The starting design is a 65-residue minibinder that sits against an archaeal protein, the probable transcription termination protein NusA, of which the target sequence may be a single domain.

Target sequence: MATATYDTEMIRTLSMFESLTDVEARDCMMKEDEAYFIVPEGKAGMAIGKGGKVVKKVQNQLGKNVKIFEYKDNLGAFVNNLVSVDIRSLDIQDTEDGKTVEINVSNDNKGQLVGRDGENIDSIRDILKRTHNVNEVTVK

Starting design: SLEELLKKRGIDPDSEFAKELRSLVEAQSSEFEGKSLREIRRIIKAFDDKEDLDEFLELVENPEQ

The two are predicted to dock like this:
Amino acid sequence: MATATYDTEMIRTLSMFESLTDVEARDCMMKEDEAYFIVPEGKAGMAIGKGGKVVKKVQNQLGKNVKIFEYKDNLGAFVNNLVSVDIRSLDIQDTEDGKTVEINVSNDNKGQLVGRDGENIDSIRDILKRTHNVNEVTVK
Amino acid sequence: SLEELLKKRGIDPDSEFAKELRSLVEAQSSEFEGKSLREIRRIIKAFDDKEDLDEFLELVENPEQ
């Protein structure tokens, strides 16, 4: 169950995505150089298509790189989908206003997880706030 | 207009769905507060023609232009 607020721009984007991929995305986020789509579990293969040819249509339409992540209701499982490096440990705590997530990775993997100027971890923060009401994400 | 668009799409003007669509246009807000993904998908399906969807969304964004 999504907790996100939708706007008219997102509705246009979700409609375009469905038209090109035949997958009903749950959510999307537009960044400067990348766009993220959250799809139902089991649907990423259809959205990507053989040899990436379906997702390339979306990329051409948006003029951006596109990343597709499968939704998981279990927060820990979803964090594993979002993070491309091995996680040493994951600490999830409930708070009055939502959840906090602490991601422990090796020193060698911190740079990749955080990304250039923190762009990757900021994207993960934005996604998790929308999908699971996560208010804080830290990397250790 | 919204009423012309509803007629074009075959949406019963007396339906609860039509009432909901009018409420969205009257709110004059680009954000759909409190709407579930299922309700958003219903709107996308009802306006499964790109031009019709764009027309509806423009009415929501700019109701008096």

All structures and outcomes here are computed predictions, with nothing measured at the bench.

A binder loop runs alongside the target, with Ser30 and Phe32 forming backbone hydrogen bonds to target Thr8 and Tyr6, respectively. Binder Phe32, Ile40, Ile44, Leu53 and Leu57 gather around target Ile11. Salt bridges flank this cluster: Arg41 on the binder's third helix pairs with target Glu24, while Asp54 and Glu61 on its fourth pair with target Arg12. Every swap is made in the binder, on the current lead, meaning the best design so far.

## Round 1

What happens with Glu31→Pro in the loop and Arg41→Ala in the third helix?

Result: Predicted affinity falls, and the starting design stays. Alanine cannot keep the salt bridge to target Glu24, and Pro31 lets go of target Thr5. The neighbouring backbone hydrogen bonds also disappear, perhaps because proline restricts the loop's shape.

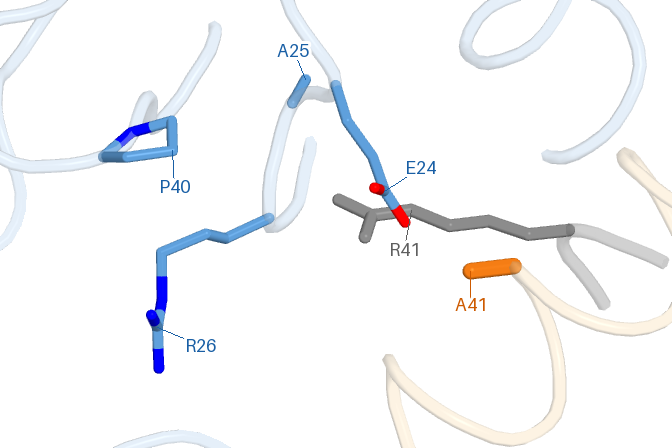
Arg41→Ala, with the old side chain gray, the new one orange, and target Glu24, Ala25, Arg26 and Pro40 blue. Throughout, dashed lines are the polar contacts of just the one model drawn; the text counts only contacts that most of the models share.

## Round 2

How does the design fare with Ser23→Ala in the second helix and Lys35→Val in the loop?

Result: It ranks higher and becomes the current lead. The contacts do not explain why: position 23 has no lasting contact before or after, and Val35 merely grazes target Tyr6, as lysine does. Alanine's preference for helices may contribute.

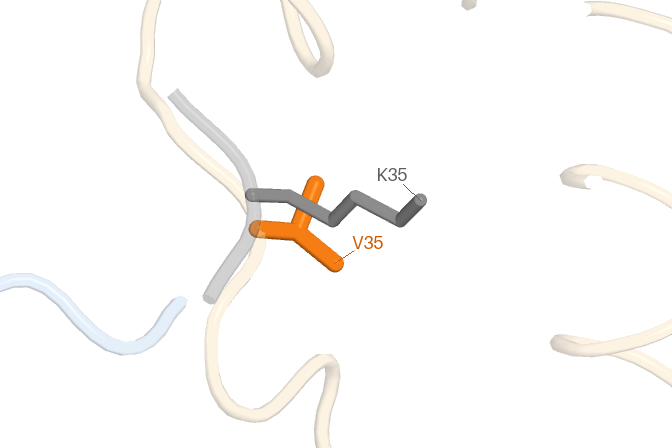
Lys35→Val, with no target residue near enough to draw.

## Round 3

What follows from Glu31→Ile and Glu33→Met in the loop, plus Leu37→Asn in the third helix?

Result: The swaps are predicted to weaken binding and are dropped. Both loop positions remain peripheral. Asn37 gains a hydrogen bond to the backbone of target Arg26 but gives up leucine's packing against target Tyr6, possibly a poor trade despite new backbone bonds from the loop to target Ala4.

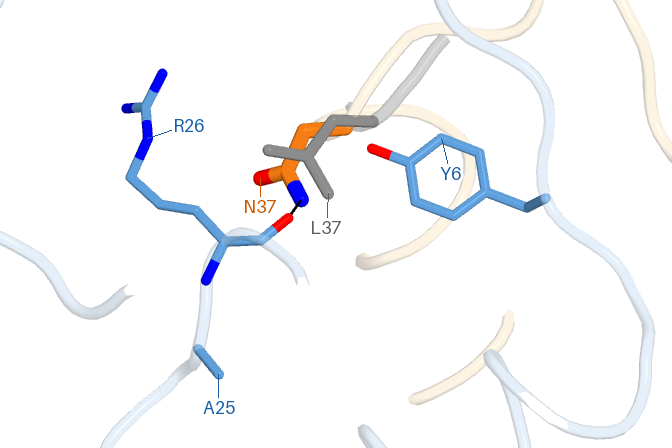
Leu37→Asn beside target Tyr6, Ala25 and Arg26.

## Round 4

Does pairing Ser30→Gly in the loop with Asp54→Glu in the fourth helix matter?

Result: Predicted affinity falls sharply, so the current lead stands. Gly30 keeps the backbone bond to target Thr8, and the longer Glu54 keeps the salt bridge to target Arg12. The contacts offer no clear cause.

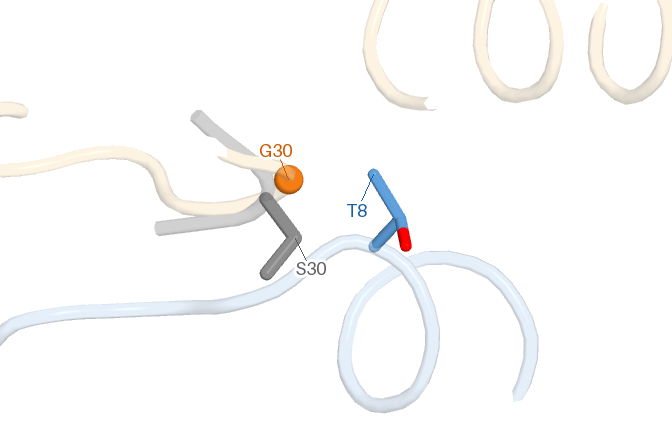
Ser30→Gly next to target Thr8.

## Round 5

What do Leu37→Pro, Leu57→Met and Glu61→Lys do to the interface?

Result: They are predicted to diminish binding greatly and are discarded. The binder can no longer be placed reliably, so its new contacts are unknown. Proline may disturb the third helix, and lysine puts a positive charge where Glu61 pairs with target Arg12.

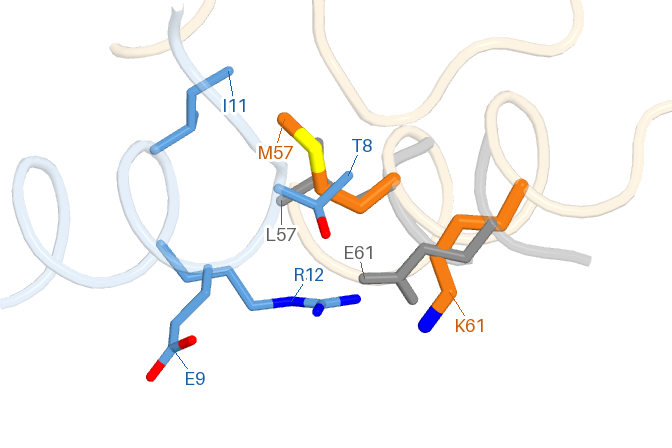
Leu57→Met and Glu61→Lys with target Thr8, Glu9, Ile11 and Arg12.

## Round 6

How does Ser30→Gly fare alongside Leu37→Glu and Ile44→Met in the third helix?

Result: The trio is predicted to boost binding and is carried into the current lead. Glu37 preserves leucine's packing against target Tyr6 and Arg26 while adding a salt bridge to that arginine. The longer, flexible Met44 reaches target Leu14 as well as Ile11 and Ser15, and Gly30 keeps its backbone bond. Both helix swaps plausibly help, though neither is tested alone.

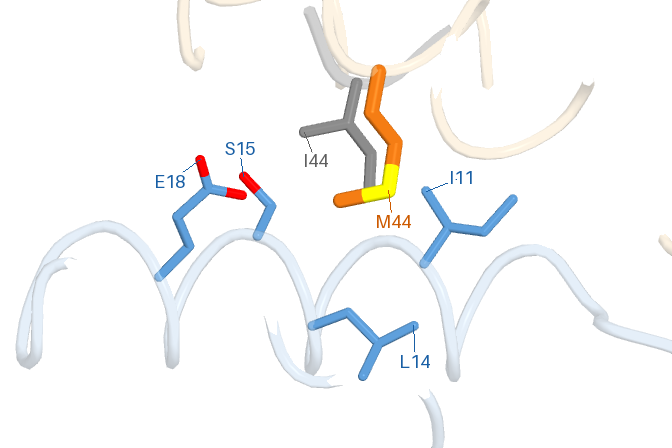
Ile44→Met among target Ile11, Leu14, Ser15 and Glu18.

## Round 7

What if the third helix takes Glu37→Leu and Ile40→Leu?

Result: The design ranks far lower and is set aside. Leu37 still rests against target Arg26, but without the salt bridge or the packing against target Tyr6. Leu40 meets the same partners as isoleucine, which points toward position 37, although altered branching at 40 could also matter.

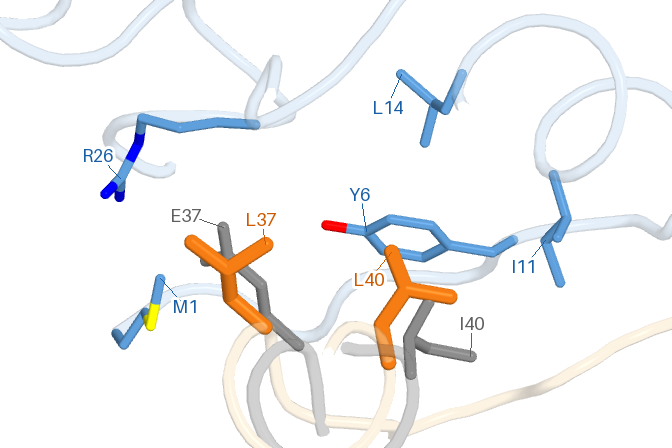
Glu37→Leu and Ile40→Leu near target Tyr6, Ile11, Leu14 and Arg26.

## Round 8

How do two arginines, Ile40→Arg and Glu61→Arg, affect the design?

Result: Predicted affinity falls steeply, and neither is kept. Arg40 loses target Ile11 and brings charge into a hydrophobic patch. Arg61 finds a salt bridge with target Glu9 but probably repels target Arg12, glutamate's partner. The backbone bonds from binder Gly30 and Phe32 are lost too.

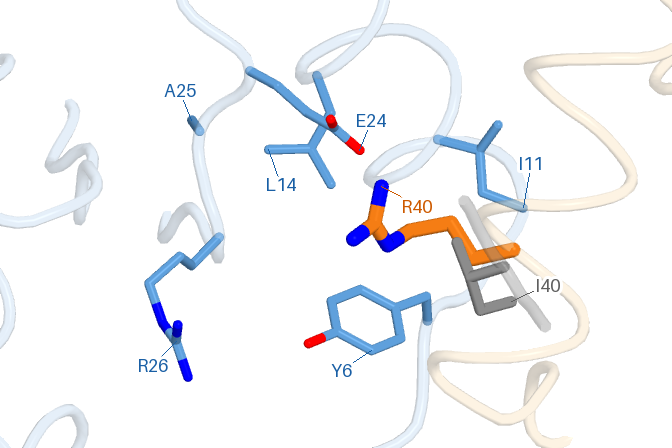
Ile40→Arg with target Tyr6, Ile11, Leu14 and Arg26.

## Round 9

What comes of restoring three starting residues through Val35→Lys, Glu37→Leu and Met44→Ile?

Result: This is predicted to weaken binding greatly, and the current lead holds. Leu37 cannot pair with the charge of target Arg26, and Ile44 falls short of target Leu14. Position 35 hardly engages the target either way, so those two losses are the likelier causes.

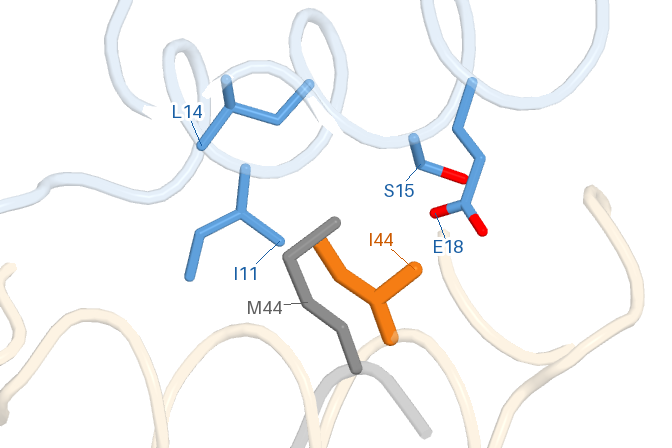
Met44→Ile facing target Ile11, Leu14, Ser15 and Glu18.

## Round 10

Where do Glu33→Pro, Val35→Ala and Glu61→Lys leave the design?

Result: It ranks much lower and is dropped. The loop positions only skim the target, before and after. Lys61 loses glutamate's hydrogen bond to target Thr8 and salt bridge to target Arg12. Binder Glu58 picks up that arginine, apparently without making up the difference.

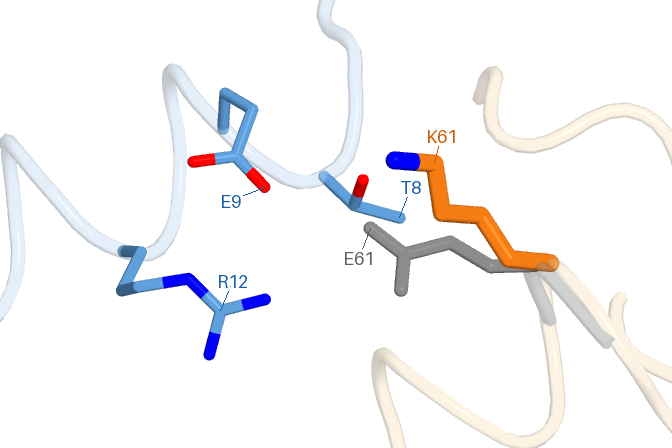
Glu61→Lys beside target Thr8, Glu9 and Arg12.

## Round 11

What is the effect of Glu33→Gln, Glu37→Tyr and Met44→Gln?

Result: Predicted affinity falls a long way, so none is retained. Gln33 settles against target Thr5, and Tyr37 hydrogen-bonds to target Glu24, but the salt bridge to target Arg26 is gone. Gln44 exchanges methionine's packing for a hydrogen bond to target Ser15. The new polar contacts seem poor substitutes.

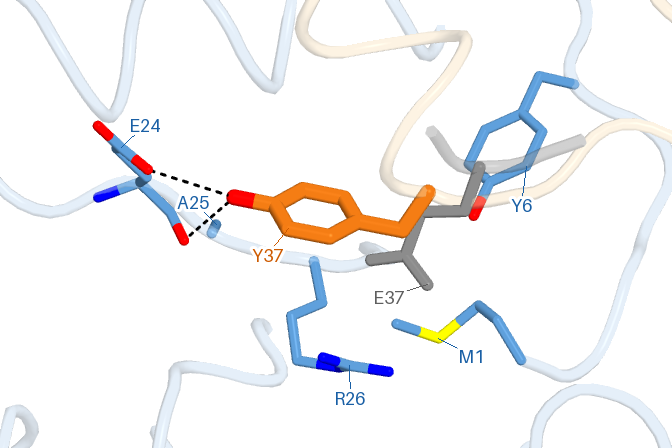
Glu37→Tyr near target Tyr6, Glu24, Ala25 and Arg26.

## Round 12

How does the binder respond to Arg41→Tyr, Asp54→Pro and Leu57→Ile?

Result: The set is predicted to diminish binding severely and is rejected. No dependable arrangement of the complex emerges. The swaps remove the charges that pair with target Glu18, Glu24 and Arg12, and proline may distort the fourth helix, but these effects cannot be separated.

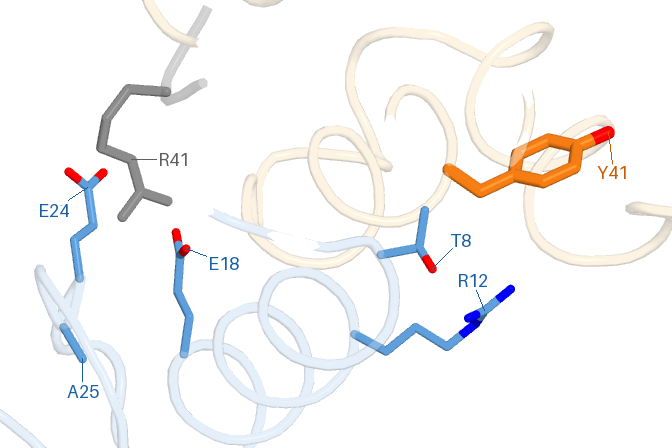
Arg41→Tyr, with the variant laid onto the earlier design's pose, shown with target Glu18, Glu24 and Ala25.

## Round 13

What do Glu31→Leu, Met44→Arg and Glu55→Ala bring?

Result: The variant ranks lower and is not adopted. Leu31 leans on target Asp7, while position 55 stays out of contact. Arg44 keeps target Ile11 and Leu14 and adds a salt bridge to target Glu18. Packing against target Ser15 is lost, however, as is binder Glu37's against target Tyr6, and charge beside a hydrophobic patch may be costly.

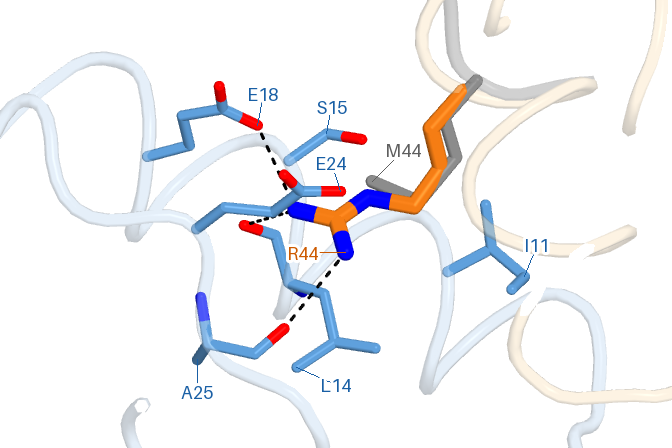
Met44→Arg among target Ile11, Leu14, Ser15 and Glu18.

## Round 14

What happens when Val35→Met accompanies Leu57→Glu and Glu61→Lys?

Result: Predicted affinity falls heavily, leaving the current lead in place. The binder's position becomes too uncertain to read contacts from. Plausibly, Glu57 is ill suited to leucine's seat against target Ile11, and Lys61 is the opposite of the charge target Arg12 attracts.

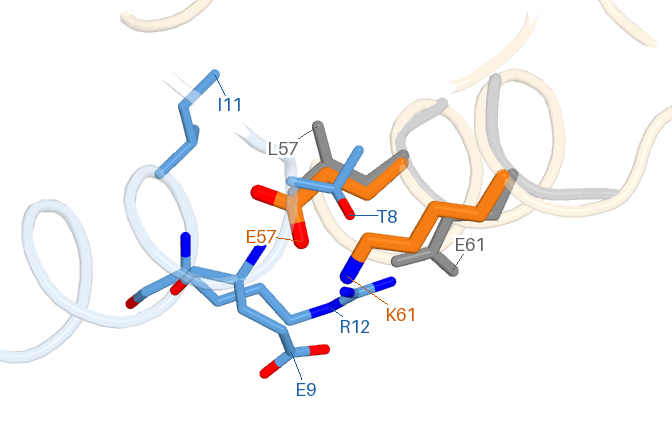
Leu57→Glu and Glu61→Lys, overlaid on the earlier design's pose, with target Thr8, Glu9, Ile11 and Arg12.

## Round 15

How do Arg41→His and Met44→Gln, a helical turn apart, play out?

Result: They are predicted to weaken binding substantially and are left behind. His41 hydrogen-bonds to target Glu24 but lacks arginine's salt bridges to it and to target Glu18. Gln44 again bonds to target Ser15 in place of hydrophobic packing. Either loss could account for the drop.

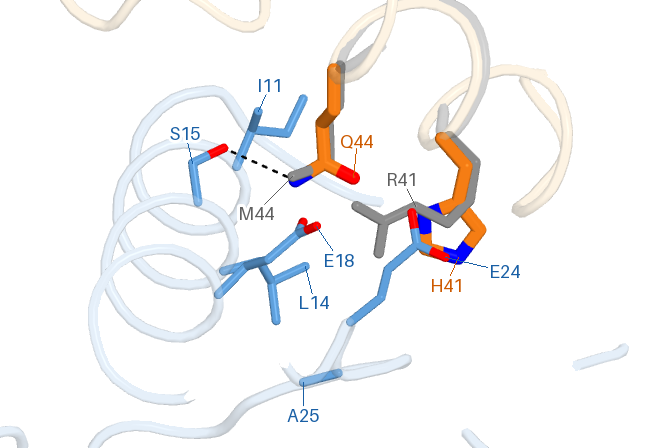
Met44→Gln and Arg41→His facing target Ile11, Leu14, Ser15, Glu18 and Glu24.

## Round 16

What does combining Glu31→Ile with Asp54→Ser do?

Result: Predicted affinity is essentially unchanged, and the current lead stays. Ile31 brushes the target as lightly as glutamate does. Ser54 gives up the salt bridge to target Arg12, suggesting that this link is dispensable, perhaps because binder Glu61 still pairs with that arginine.

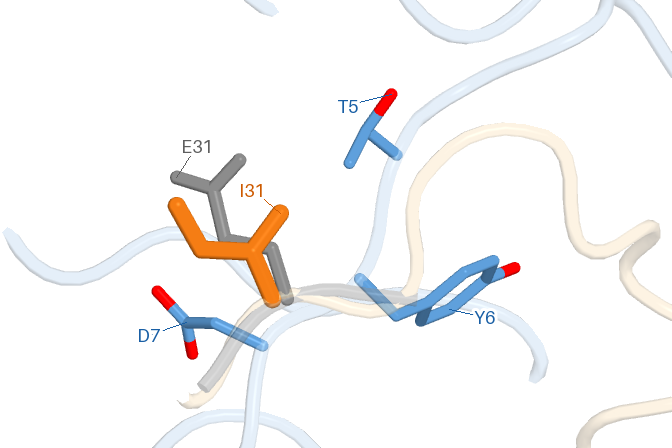
Glu31→Ile alongside target Thr5, Tyr6 and Asp7.

## Round 17

How does Met44→Arg fare with Glu58→Trp and Glu61→Asn in the fourth helix?

Result: The design ranks far lower and goes no further. Arg44 again pairs with target Glu18, and Trp58 finds no lasting partner. Asn61 keeps the hydrogen bond to target Thr8 but loses the salt bridge to target Arg12. The drop exceeds that of round 13, hinting that the charge at 61 matters.

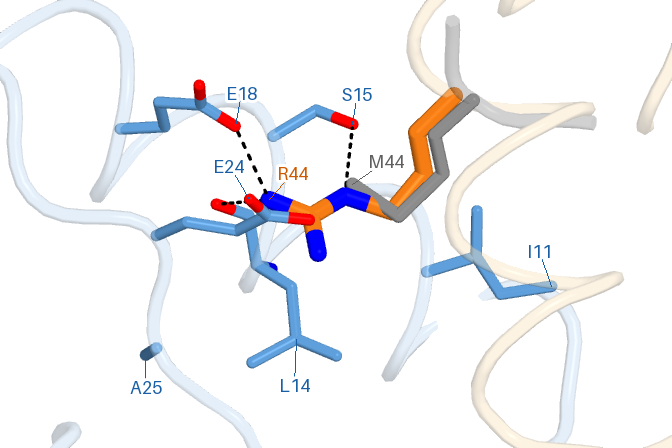
Met44→Arg with target Ile11, Leu14, Ser15 and Glu18.

## Round 18

What if the loop takes Gly30→Leu and Phe32→Met?

Result: The pair is predicted to diminish binding greatly and is dropped. Leu30 touches target Thr8 without the backbone bond. Met32 keeps neither phenylalanine's backbone bond nor its packing across target Tyr6, Asp7, Thr8 and Ile11, suggesting that the ring helps seat the loop.

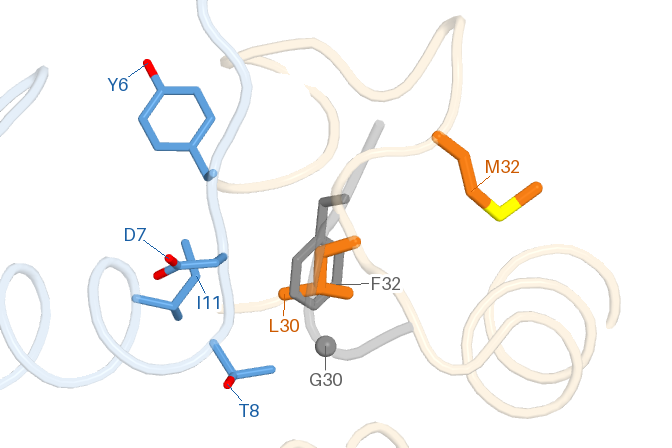
Phe32→Met and Gly30→Leu, with the old binder laid onto the new pose, near target Tyr6, Asp7, Thr8 and Ile11.

## Round 19

What follows from Glu31→Gln and Phe32→Leu in the loop, with Leu53→Met in the fourth helix?

Result: Predicted affinity falls sharply, and the swaps are not kept. The loop appears to slip along the target: Leu32 takes over Gly30's backbone bond to target Thr8, while binder Gly34 and Val35 bond to target Tyr6. Gln31 makes little contact and Met53 adds target Ser15, but Leu32 misses target Ile11 and binder Glu37 loses its packing.

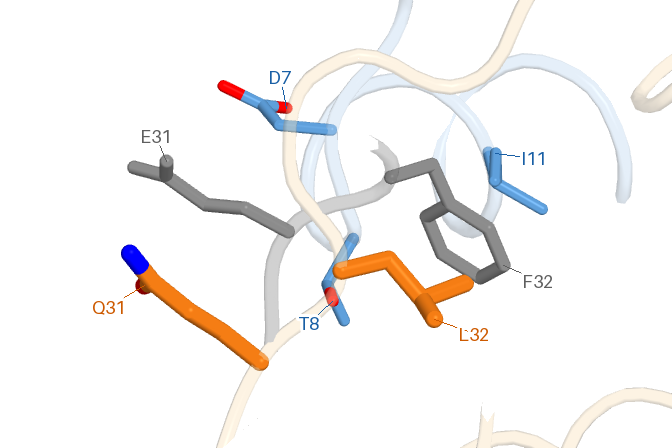
Phe32→Leu and Glu31→Gln, with the old binder laid onto the new pose, beside target Asp7, Thr8 and Ile11.

## The design and its lessons

The best design overall comes from round 6: SLEELLKKRGIDPDSEFAKELRALVEAQSGEFEGVSEREIRRIMKAFDDKEDLDEFLELVENPEQ

It carries Ser23→Ala, Ser30→Gly, Lys35→Val, Leu37→Glu and Ile44→Met. It ranks far higher than the starting design, and its interface is predicted with confidence.

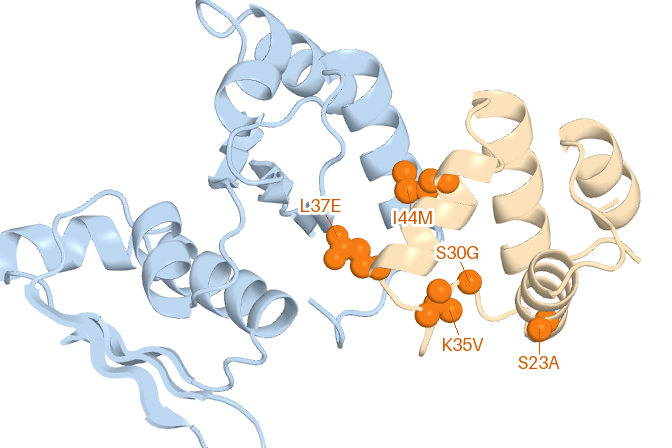
The whole final complex, with the target pale blue, the binder pale orange, and side chains that differ from the start as orange spheres.

Because the swaps come in groups, the preference at any one position is an inference. The predictions favor a hydrophobic centre around target Ile11, built from binder Phe32, Ile40, Met44, Leu53 and Leu57, with Val60 against target Thr8. Position 32 appears to need its aromatic ring, supported by backbone hydrogen bonds from positions 30 and 32. Position 44 does best with a long nonpolar side chain that reaches target Leu14.

Around that centre, they favor complementary charges: glutamate at 37 for target Arg26, arginine at 41 for target Glu18 and Glu24, and glutamate at 61 for target Arg12, with a hydrogen bond to target Thr8. Binder positions 31 and 54 accept isoleucine and serine together, though other combinations involving them rank lower.

The predictions argue against polar or charged side chains in the hydrophobic centre, a positive charge at 61, and proline in the contacting loop or helices. They favor adding a salt bridge or hydrogen bond where the existing packing survives, and avoiding one that comes at its expense.